Mutations in an antibody Fv directed at a bacterial phosphatase

The target was the low molecular weight protein-tyrosine-phosphatase of Erysipelothrix rhusiopathiae.

Target sequence: MKHILFVCLGNICRSPMAEGIFKNLYGDQYVVGSAATSSWEHGNPVHPGTASILEEMGVSTDGLSSTQIKINDFYEYDYIIGMDKRNVENILKIAPKGTEHKVYLFLDLVDDLKGQEVPDPYYTGDFEETKNLILQGSHAWNQFLTKKE

Starting Fv, with heavy and light chains each numbered sequentially: VH: DVQLQESGPSLVKPSQTLSLTCSVTGDSITDDPYSWIRKFPGNRLEYMGYVIYDGSAGYNPSLKSRISITRDTSKNQYYLDLNSVTTEDTATYYCANPPLLYWGQGTLVTVSA VL: DIVLTQSPATLSVTPGNSVSLSCRASQSLRNALHWYQQKSHESPRLLIKYASMLESGIPSRFSGSGSGTDFTLSINSVETEDFGMYFCQQHFEPPATFGGGTKLEIK

Structure prediction before any mutation:
Amino acid sequence: MKHILFVCLGNICRSPMAEGIFKNLYGDQYVVGSAATSSWEHGNPVHPGTASILEEMGVSTDGLSSTQIKINDFYEYDYIIGMDKRNVENILKIAPKGTEHKVYLFLDLVDDLKGQEVPDPYYTGDFEETKNLILQGSHAWNQFLTKKE
Amino acid sequence: DVQLQESGPSLVKPSQTLSLTCSVTGDSITDDPYSWIRKFPGNRLEYMGYVIYDGSAGYNPSLKSRISITRDTSKNQYYLDLNSVTTEDTATYYCANPPLLYWGQGTLVTVSA
Amino acid sequence: DIVLTQSPATLSVTPGNSVSLSCRASQSLRNALHWYQQKSHESPRLLIKYASMLESGIPSRFSGSGSGTDFTLSINSVETEDFGMYFCQQHFEPPATFGGGTKLEIK
């Protein structure tokens, strides 16, 4: 069973949405978590915009709170997936030797979105745009992961 | 901990550009968002805008045609430019990061002929 | 823009008594409402985040409650250091907005 960690700056908007959506679609096949590259939201709840998206899909936000990525996460997870290029850069800065190959950019597996980033709805205000990109990326990631089985 | 210090002129003439600097110590401006906020006479607070790690900025629509927020990571500074000021832009200006947790002490800018 | 209406504008209290400050939003914020204190000649200080979470280092006599459109900041047994301005602030949607403030003053 593959372990998958979604990572964004604050772990209140993008990565909790990805965690919730991925668990909802494929949860029995994977162990899924999320984390932040920064610490300033530590312990804070999911943003109400993300909570609304997940609740509309029937996904509970209970137990979701922001946590910063830790060194042990590189050993616990098989894939560590940044929502944007800065997330990936910061994950790689702390990656232990030999674990760098686990680090990916979320949309790289979507053919027409390779190299693109998931927008931060904290600043854009557009949680639906972020949801739609996360749905596309989640589908692509599941296809990739089932082929690697 | 983060320390923020605003600097710039205390007096600006109408129609000129108000330019302020926020100097940051104890943190890097590369990842954290940095914001400008102003407090008018009478205690009304207005969020002006932000800049993030890649230089992208977002502005309060009320100021969008007049405002620019930029950064210089080599100096650990970020900047506010407000064009075409009037006496109604007289306020105490603050910088803050991450969103609104650590605030500078503020700088009063008076717009007067 | 989301409008935050604070009441009362001024609240006079004798130290040792308890008070409640109101913030009402023009639309639901769910829990995305924060409270700040600003004393004379100081910058704003975060007290309560996400309607009810006490910020680290803030005395436990401060508490927040409410969700949706109606929010309350409560101060049990007001101390002399608590006098000053109190602002609510939302980050539910851009742009962030502030309430007009409540002045807490000695009776």

All structures and effects on binding described here were predicted by computation, and none was measured.

Variant 1. Heavy T30D, in CDR-H1, left predicted binding about level with the parent (the best design so far, here the starting Fv). Thr30 had no steady target contact, whereas Asp30 hydrogen-bonded to target Arg86 through its backbone. Heavy Pro98 and Pro99 lost their packing on target Trp40 and Tyr122, respectively, possibly offsetting that gain. The mutation was not kept.

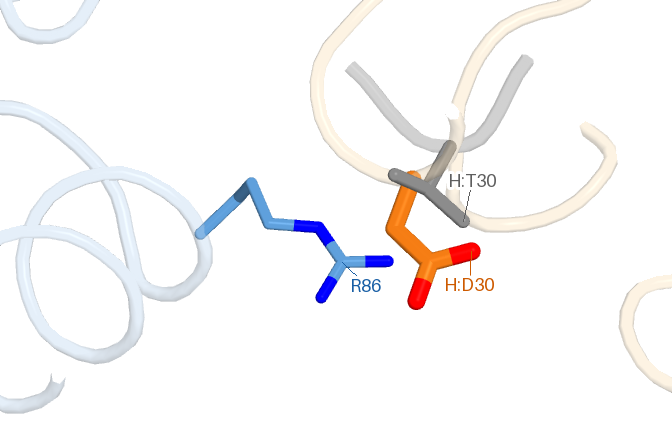
Heavy T30D beside target Arg86, with the old side chain in gray, the new one in orange and the target in blue. Throughout, dashed lines are the polar contacts of just the one model drawn; only those that persist from model to model count as bonds in the text.

Variant 2. With light A32N, in CDR-L1, predicted binding was far weaker. Ala32 had rested against target Pro48, and the variant could not be placed reliably on the target. A larger, polar side chain may have fitted poorly against the nonpolar proline ring. Alanine was retained.

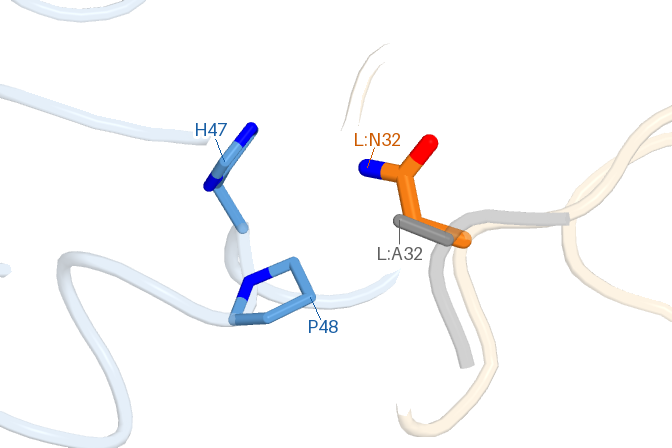
Light A32N with target His47 and Pro48.

Variant 3. The modelled interface deteriorated with heavy D31T, in CDR-H1. Both residues packed against target Arg86, but only aspartate formed a salt bridge with it. Losing this charge pairing was the likely cost, and Asp31 stayed.

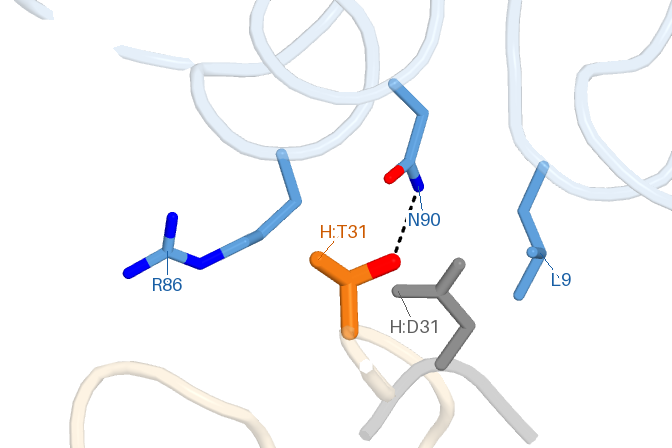
Heavy D31T with target Leu9, Arg86 and Asn90.

Variant 4. Light R30G in CDR-L1 and light Y50F in CDR-L2 together made little difference to predicted binding and were not adopted. Arg30 had packed on target Pro48, hydrogen-bonded to Ser52 and formed a salt bridge with Glu55, while glycine only grazed Pro48. Phe50 preserved the packing on target Asn44 and Pro45 but, lacking a hydroxyl, lost the hydrogen bond to Glu41. The contacts did not explain why these losses were tolerated.

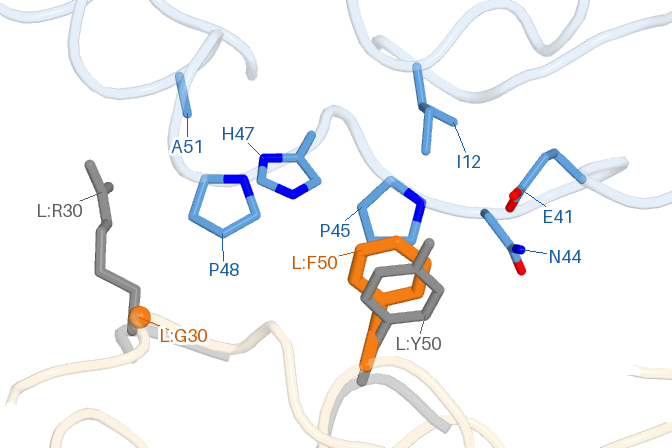
Light R30G and Y50F with target residues including Glu41, Asn44, Pro45 and Pro48.

Variant 5. Predicted binding was essentially unchanged by heavy D32V, in CDR-H1. Valine packed against target Trp40, which aspartate had only brushed. Although a nonpolar side chain suits an indole ring, the added contact apparently counted for little, and the parent stood.

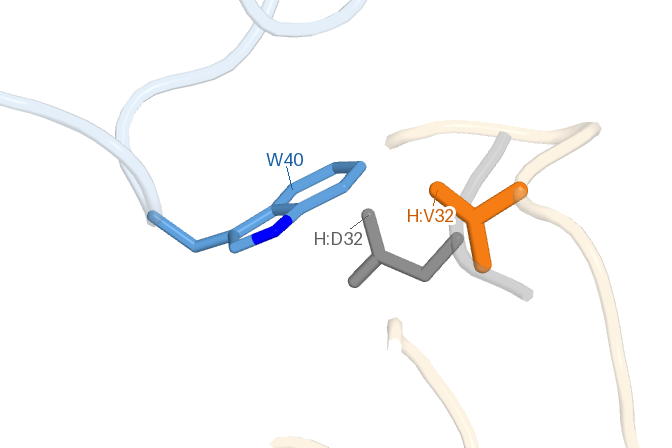
Heavy D32V beside target Trp40.

Variant 6. Combining heavy Y50R in CDR-H2 with light R30Y in CDR-L1 made predicted binding much weaker, and both were discarded. No dependable bound arrangement emerged. Arginine may have put an unpaired charge where heavy Tyr50 had packed on target Tyr123, and light Tyr30 could not reproduce the salt bridge to target Glu55. Variant 4 had tolerated losing that bridge, so the new charge or the new ring seemed a likelier cause.

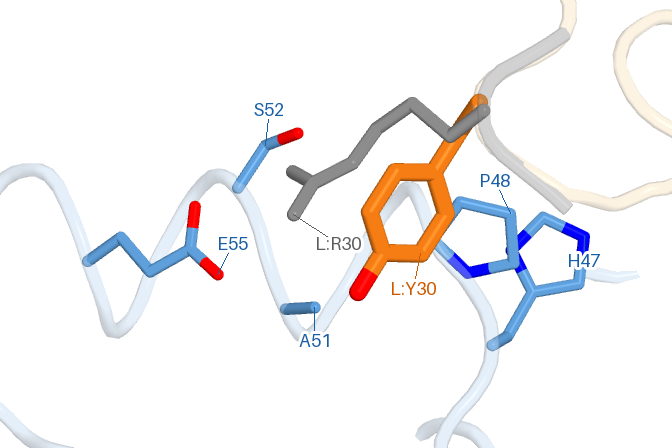
Light R30Y, overlaid on the parent's pose, with target His47, Pro48, Ala51, Ser52 and Glu55.

Variant 7. Heavy Y50L, paired with light H91I in CDR-L3, left the modelled interface about as good as before. Leucine still packed on target Tyr123. Ile91 kept the backbone hydrogen bond to target His47 but lost histidine's packing on Tyr122, as did heavy Pro99 its own. Possibly in compensation, heavy Thr30 gained a backbone hydrogen bond to target Arg86, heavy Asp31 a salt bridge to target Lys93, and heavy Asn97 packing on target Trp40. Neither mutation was kept.

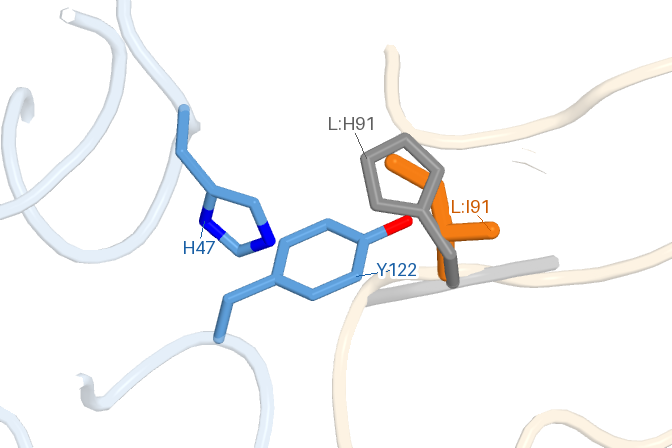
Light H91I with target His47 and Tyr122.

Variant 8. Heavy Y50V together with light L29I, in CDR-L1, gave weaker predicted binding and was set aside. Valine maintained contact with target Tyr123, while Ile29 lost leucine's marginal contact with target Pro48. The heavy Thr30 and Asp31 gains of variant 7 recurred, and heavy Tyr53 reached target Leu9, so the contacts offered no clear explanation. The short, branched valine may have covered Tyr123 less well, but its effect was not isolated.

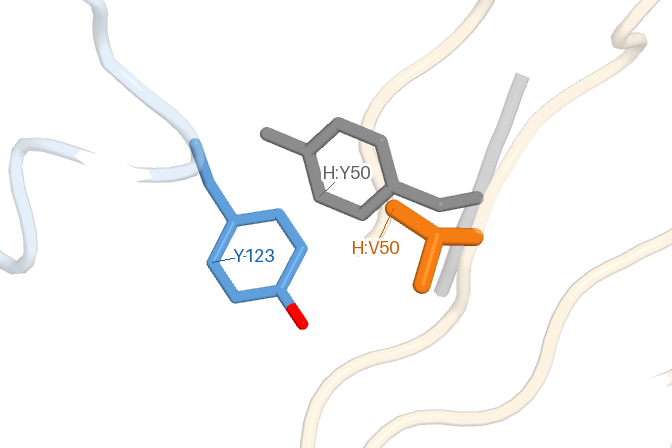
Heavy Y50V beside target Tyr123.

Variant 9. After light P94Q, in CDR-L3, the modelled interface deteriorated. Proline had sat against target Gly125, whereas glutamine only skimmed target Tyr122 and Tyr123. A new hydrogen bond from heavy Tyr50 to the Tyr123 backbone apparently did not compensate. The compact ring probably suited a close approach to glycine and steadied the loop, and Pro94 remained.

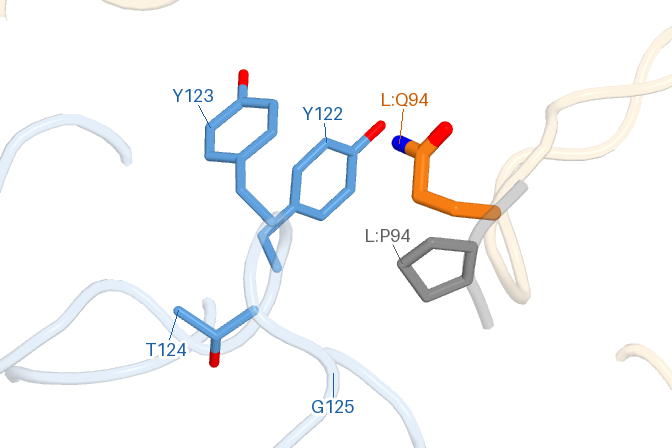
Light P94Q with target Tyr122, Tyr123, Thr124 and Gly125.

Variant 10. With heavy D32N and heavy Y50F, the modelled interface improved, and this variant became the parent. Neutral Asn32 packed on target Trp40, which aspartate had scarcely reached, and Phe50 kept an aromatic ring against target Tyr123. Heavy Val2 also met Trp40, and heavy Thr30 and Asp31 again gained their links to target Arg86 and Lys93. Heavy Pro98 lost its packing on Trp40, and Pro99 on target Tyr122. Lower polarity beside aromatic residues may have helped, but neither mutation could be credited alone.

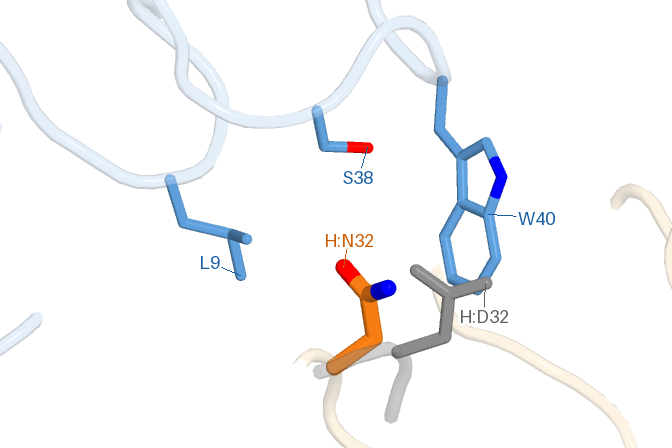
Heavy D32N with target Leu9, Ser38 and Trp40.

Variant 11. Heavy P98L, in CDR-H3, weakened predicted binding and was dropped. Proline packed on target Tyr123 in the new parent. Leucine reached both Tyr122 and Tyr123, but heavy Val2 lost contact with target Trp40, suggesting that the extra bulk disturbed the surrounding fit.

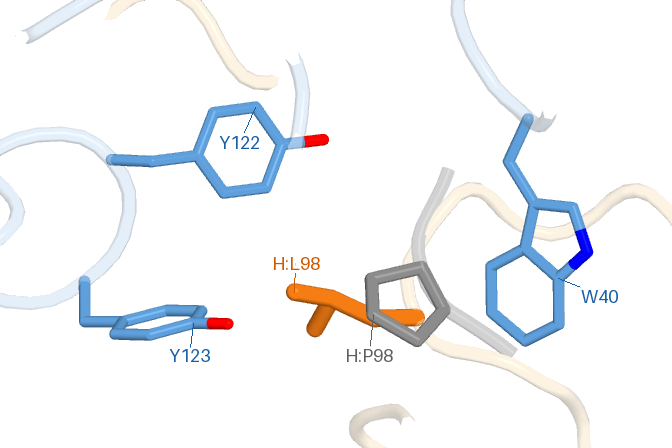
Heavy P98L with target Trp40, Tyr122 and Tyr123.

Variant 12. When heavy N32L was combined with heavy Y53R, in CDR-H2, predicted binding was far weaker, and the parent was retained. Asn32 had packed on target Trp40, and Tyr53 on target Asp84 and Arg86. The variant's placement was too uncertain to assign contacts. Repulsion between the new arginine and Arg86 was plausible, although a poor fit of leucine could not be excluded.

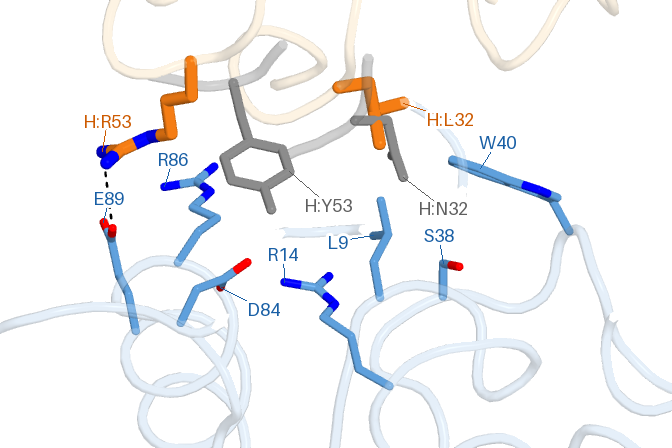
Heavy N32L and Y53R with target residues including Trp40, Asp84 and Arg86.

Variant 13. Heavy D27T in CDR-H1 and light Y50D in CDR-L2 caused the modelled interface to deteriorate sharply, and neither was kept. Heavy Asp27 had lain against target Trp40, while light Tyr50 had packed on target Asn44 and Pro45 and hydrogen-bonded to Glu41. No reliable complex was obtained. Replacing that ring with a negative charge near Glu41 may have been unfavorable, though the heavy mutation could also have contributed.

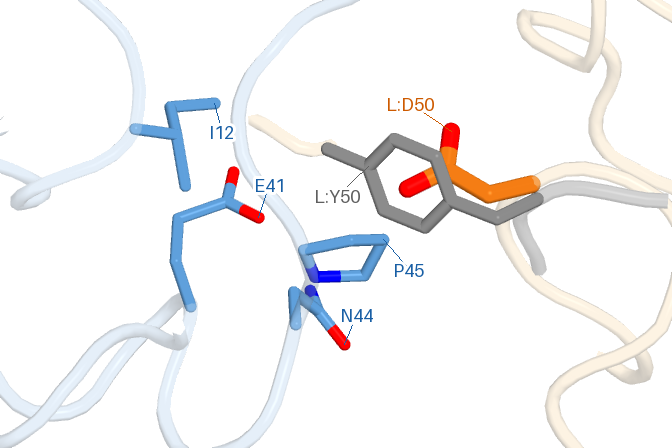
Light Y50D with target Ile12, Glu41, Asn44 and Pro45.

Variant 14. Heavy P98G, in CDR-H3, strengthened predicted binding and was carried forward. Proline's packing on target Tyr123 gave way to glancing contacts with Trp40, Tyr122 and Tyr123, so direct contact did not explain the gain. Taken with variant 11, this suggested that less bulk or a more flexible backbone let the loop settle among these aromatic residues.

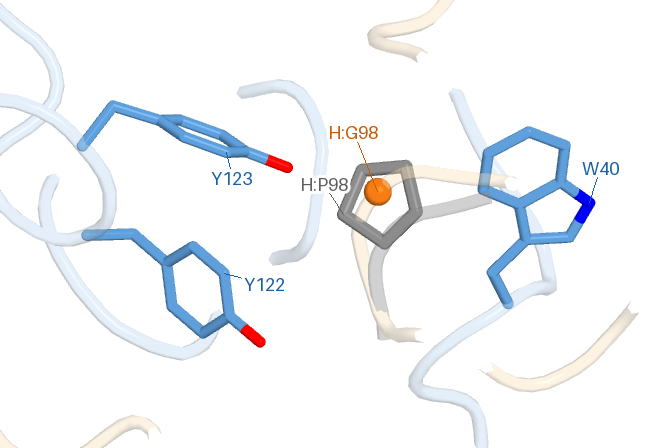
Heavy P98G with target Trp40, Tyr122 and Tyr123.

Variant 15. Heavy I52Y in CDR-H2 and light A96W in CDR-L3 together gave stronger predicted binding, and both entered the parent. Tyr52 retained isoleucine's packing on target Tyr123, added packing on Asp120, and hydrogen-bonded to Arg14 and Asp120. Trp96 lay against target Tyr122 and Tyr123, where alanine had made no lasting contact. Heavy Thr30 gained a further hydrogen bond to target Arg86, and heavy Tyr53 packed on target Leu9 and hydrogen-bonded to Arg14. The larger rings probably filled unused space, though their separate contributions were unknown.

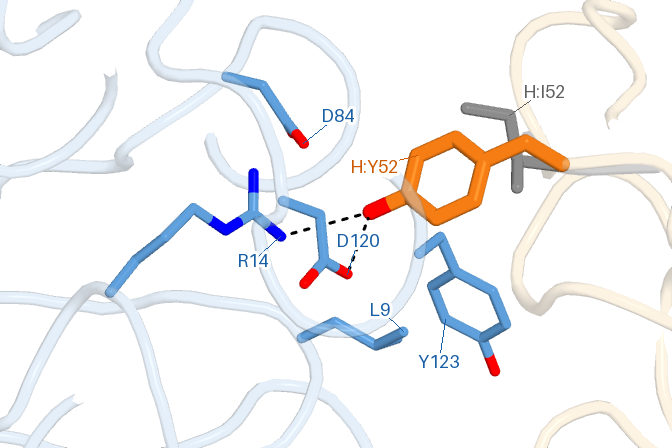
Heavy I52Y with target Leu9, Arg14, Asp84, Asp120 and Tyr123.

Variant 16. With heavy T30W and heavy Y34G, both in CDR-H1, the modelled interface deteriorated greatly, and the pair was rejected. Thr30 had hydrogen-bonded to target Arg86 and Tyr34 had packed on target Trp40, but neither replacement held a steady contact. Heavy Val2, Asp31 and Tyr53 also lost their respective links to target Trp40, Lys93 and Arg14, although heavy Pro99 regained target Tyr122. Such scattered changes suggested that the heavy chain had shifted on the target.

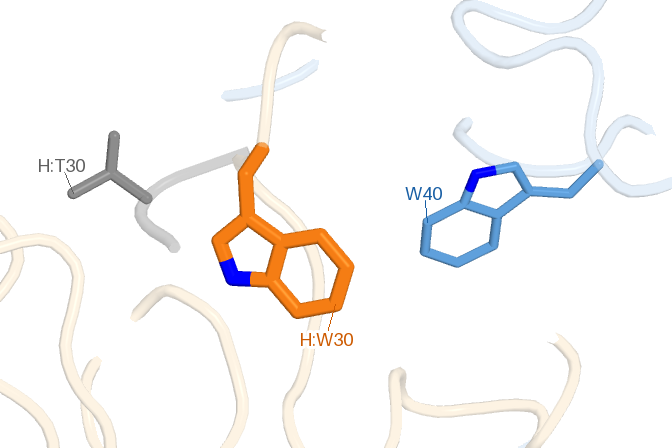
Heavy T30W with target Trp40, the parent being overlaid on the variant's pose.

Variant 17. Heavy N32D, which restored the starting residue, left predicted binding about the same and was not adopted. Aspartate still packed on target Trp40 but lacked asparagine's hydrogen bond to target Ser38. That bond seemed dispensable here, hinting that Phe50 had mattered in variant 10, although the background had since changed.

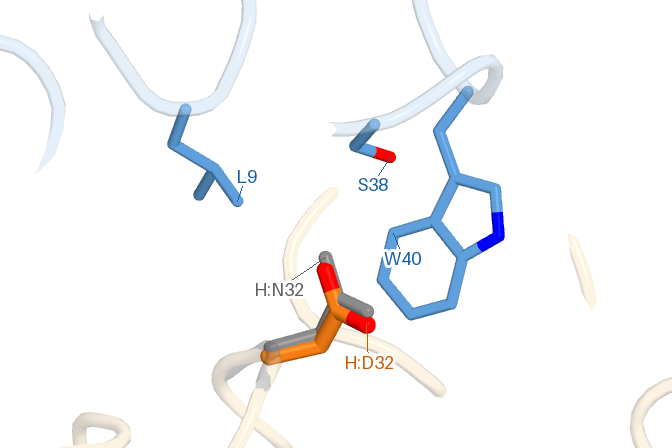
Heavy N32D with target Leu9, Ser38 and Trp40.

The best design was variant 15, carrying heavy D32N, Y50F, I52Y and P98G and light A96W. Its interface was modelled with confidence, and its predicted binding was far stronger than that of the starting Fv.

Final sequence: VH: DVQLQESGPSLVKPSQTLSLTCSVTGDSITDNPYSWIRKFPGNRLEYMGFVYYDGSAGYNPSLKSRISITRDTSKNQYYLDLNSVTTEDTATYYCANGPLLYWGQGTLVTVSA VL: DIVLTQSPATLSVTPGNSVSLSCRASQSLRNALHWYQQKSHESPRLLIKYASMLESGIPSRFSGSGSGTDFTLSINSVETEDFGMYFCQQHFEPPWTFGGGTKLEIK

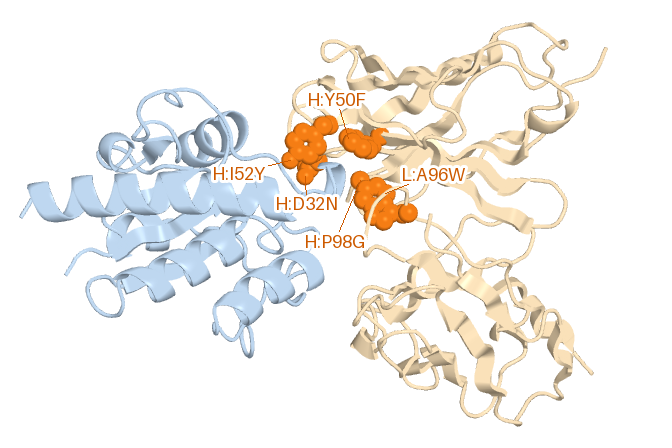
The final complex, with the target in pale blue, the Fv in pale orange and side chains that differ from the start as orange spheres.

Overall, the predictions favored aromatic side chains around target Tyr122 and Tyr123, supplied by heavy Phe50, heavy Tyr52 and light Trp96, all introduced in paired mutations. Heavy Tyr52 and Tyr53 combined packing with hydrogen bonds to target Arg14 and nearby aspartates. Target Arg86 was best met by an acidic heavy Asp31 and a hydrogen-bonding Thr30, and target Trp40 by a cluster that included heavy Tyr34. Compact residues were preferred elsewhere: glycine at heavy 98, alanine at light 32 and proline at light 94. Heavy 32 accepted aspartate, asparagine or valine. The predictions argued against enlarging the compact residues or removing the charge at heavy 31. Less certainly, because the mutations came in pairs, they also disfavored tryptophan at heavy 30, glycine at heavy 34, and charged replacements for the rings at heavy 50, heavy 53 and light 50.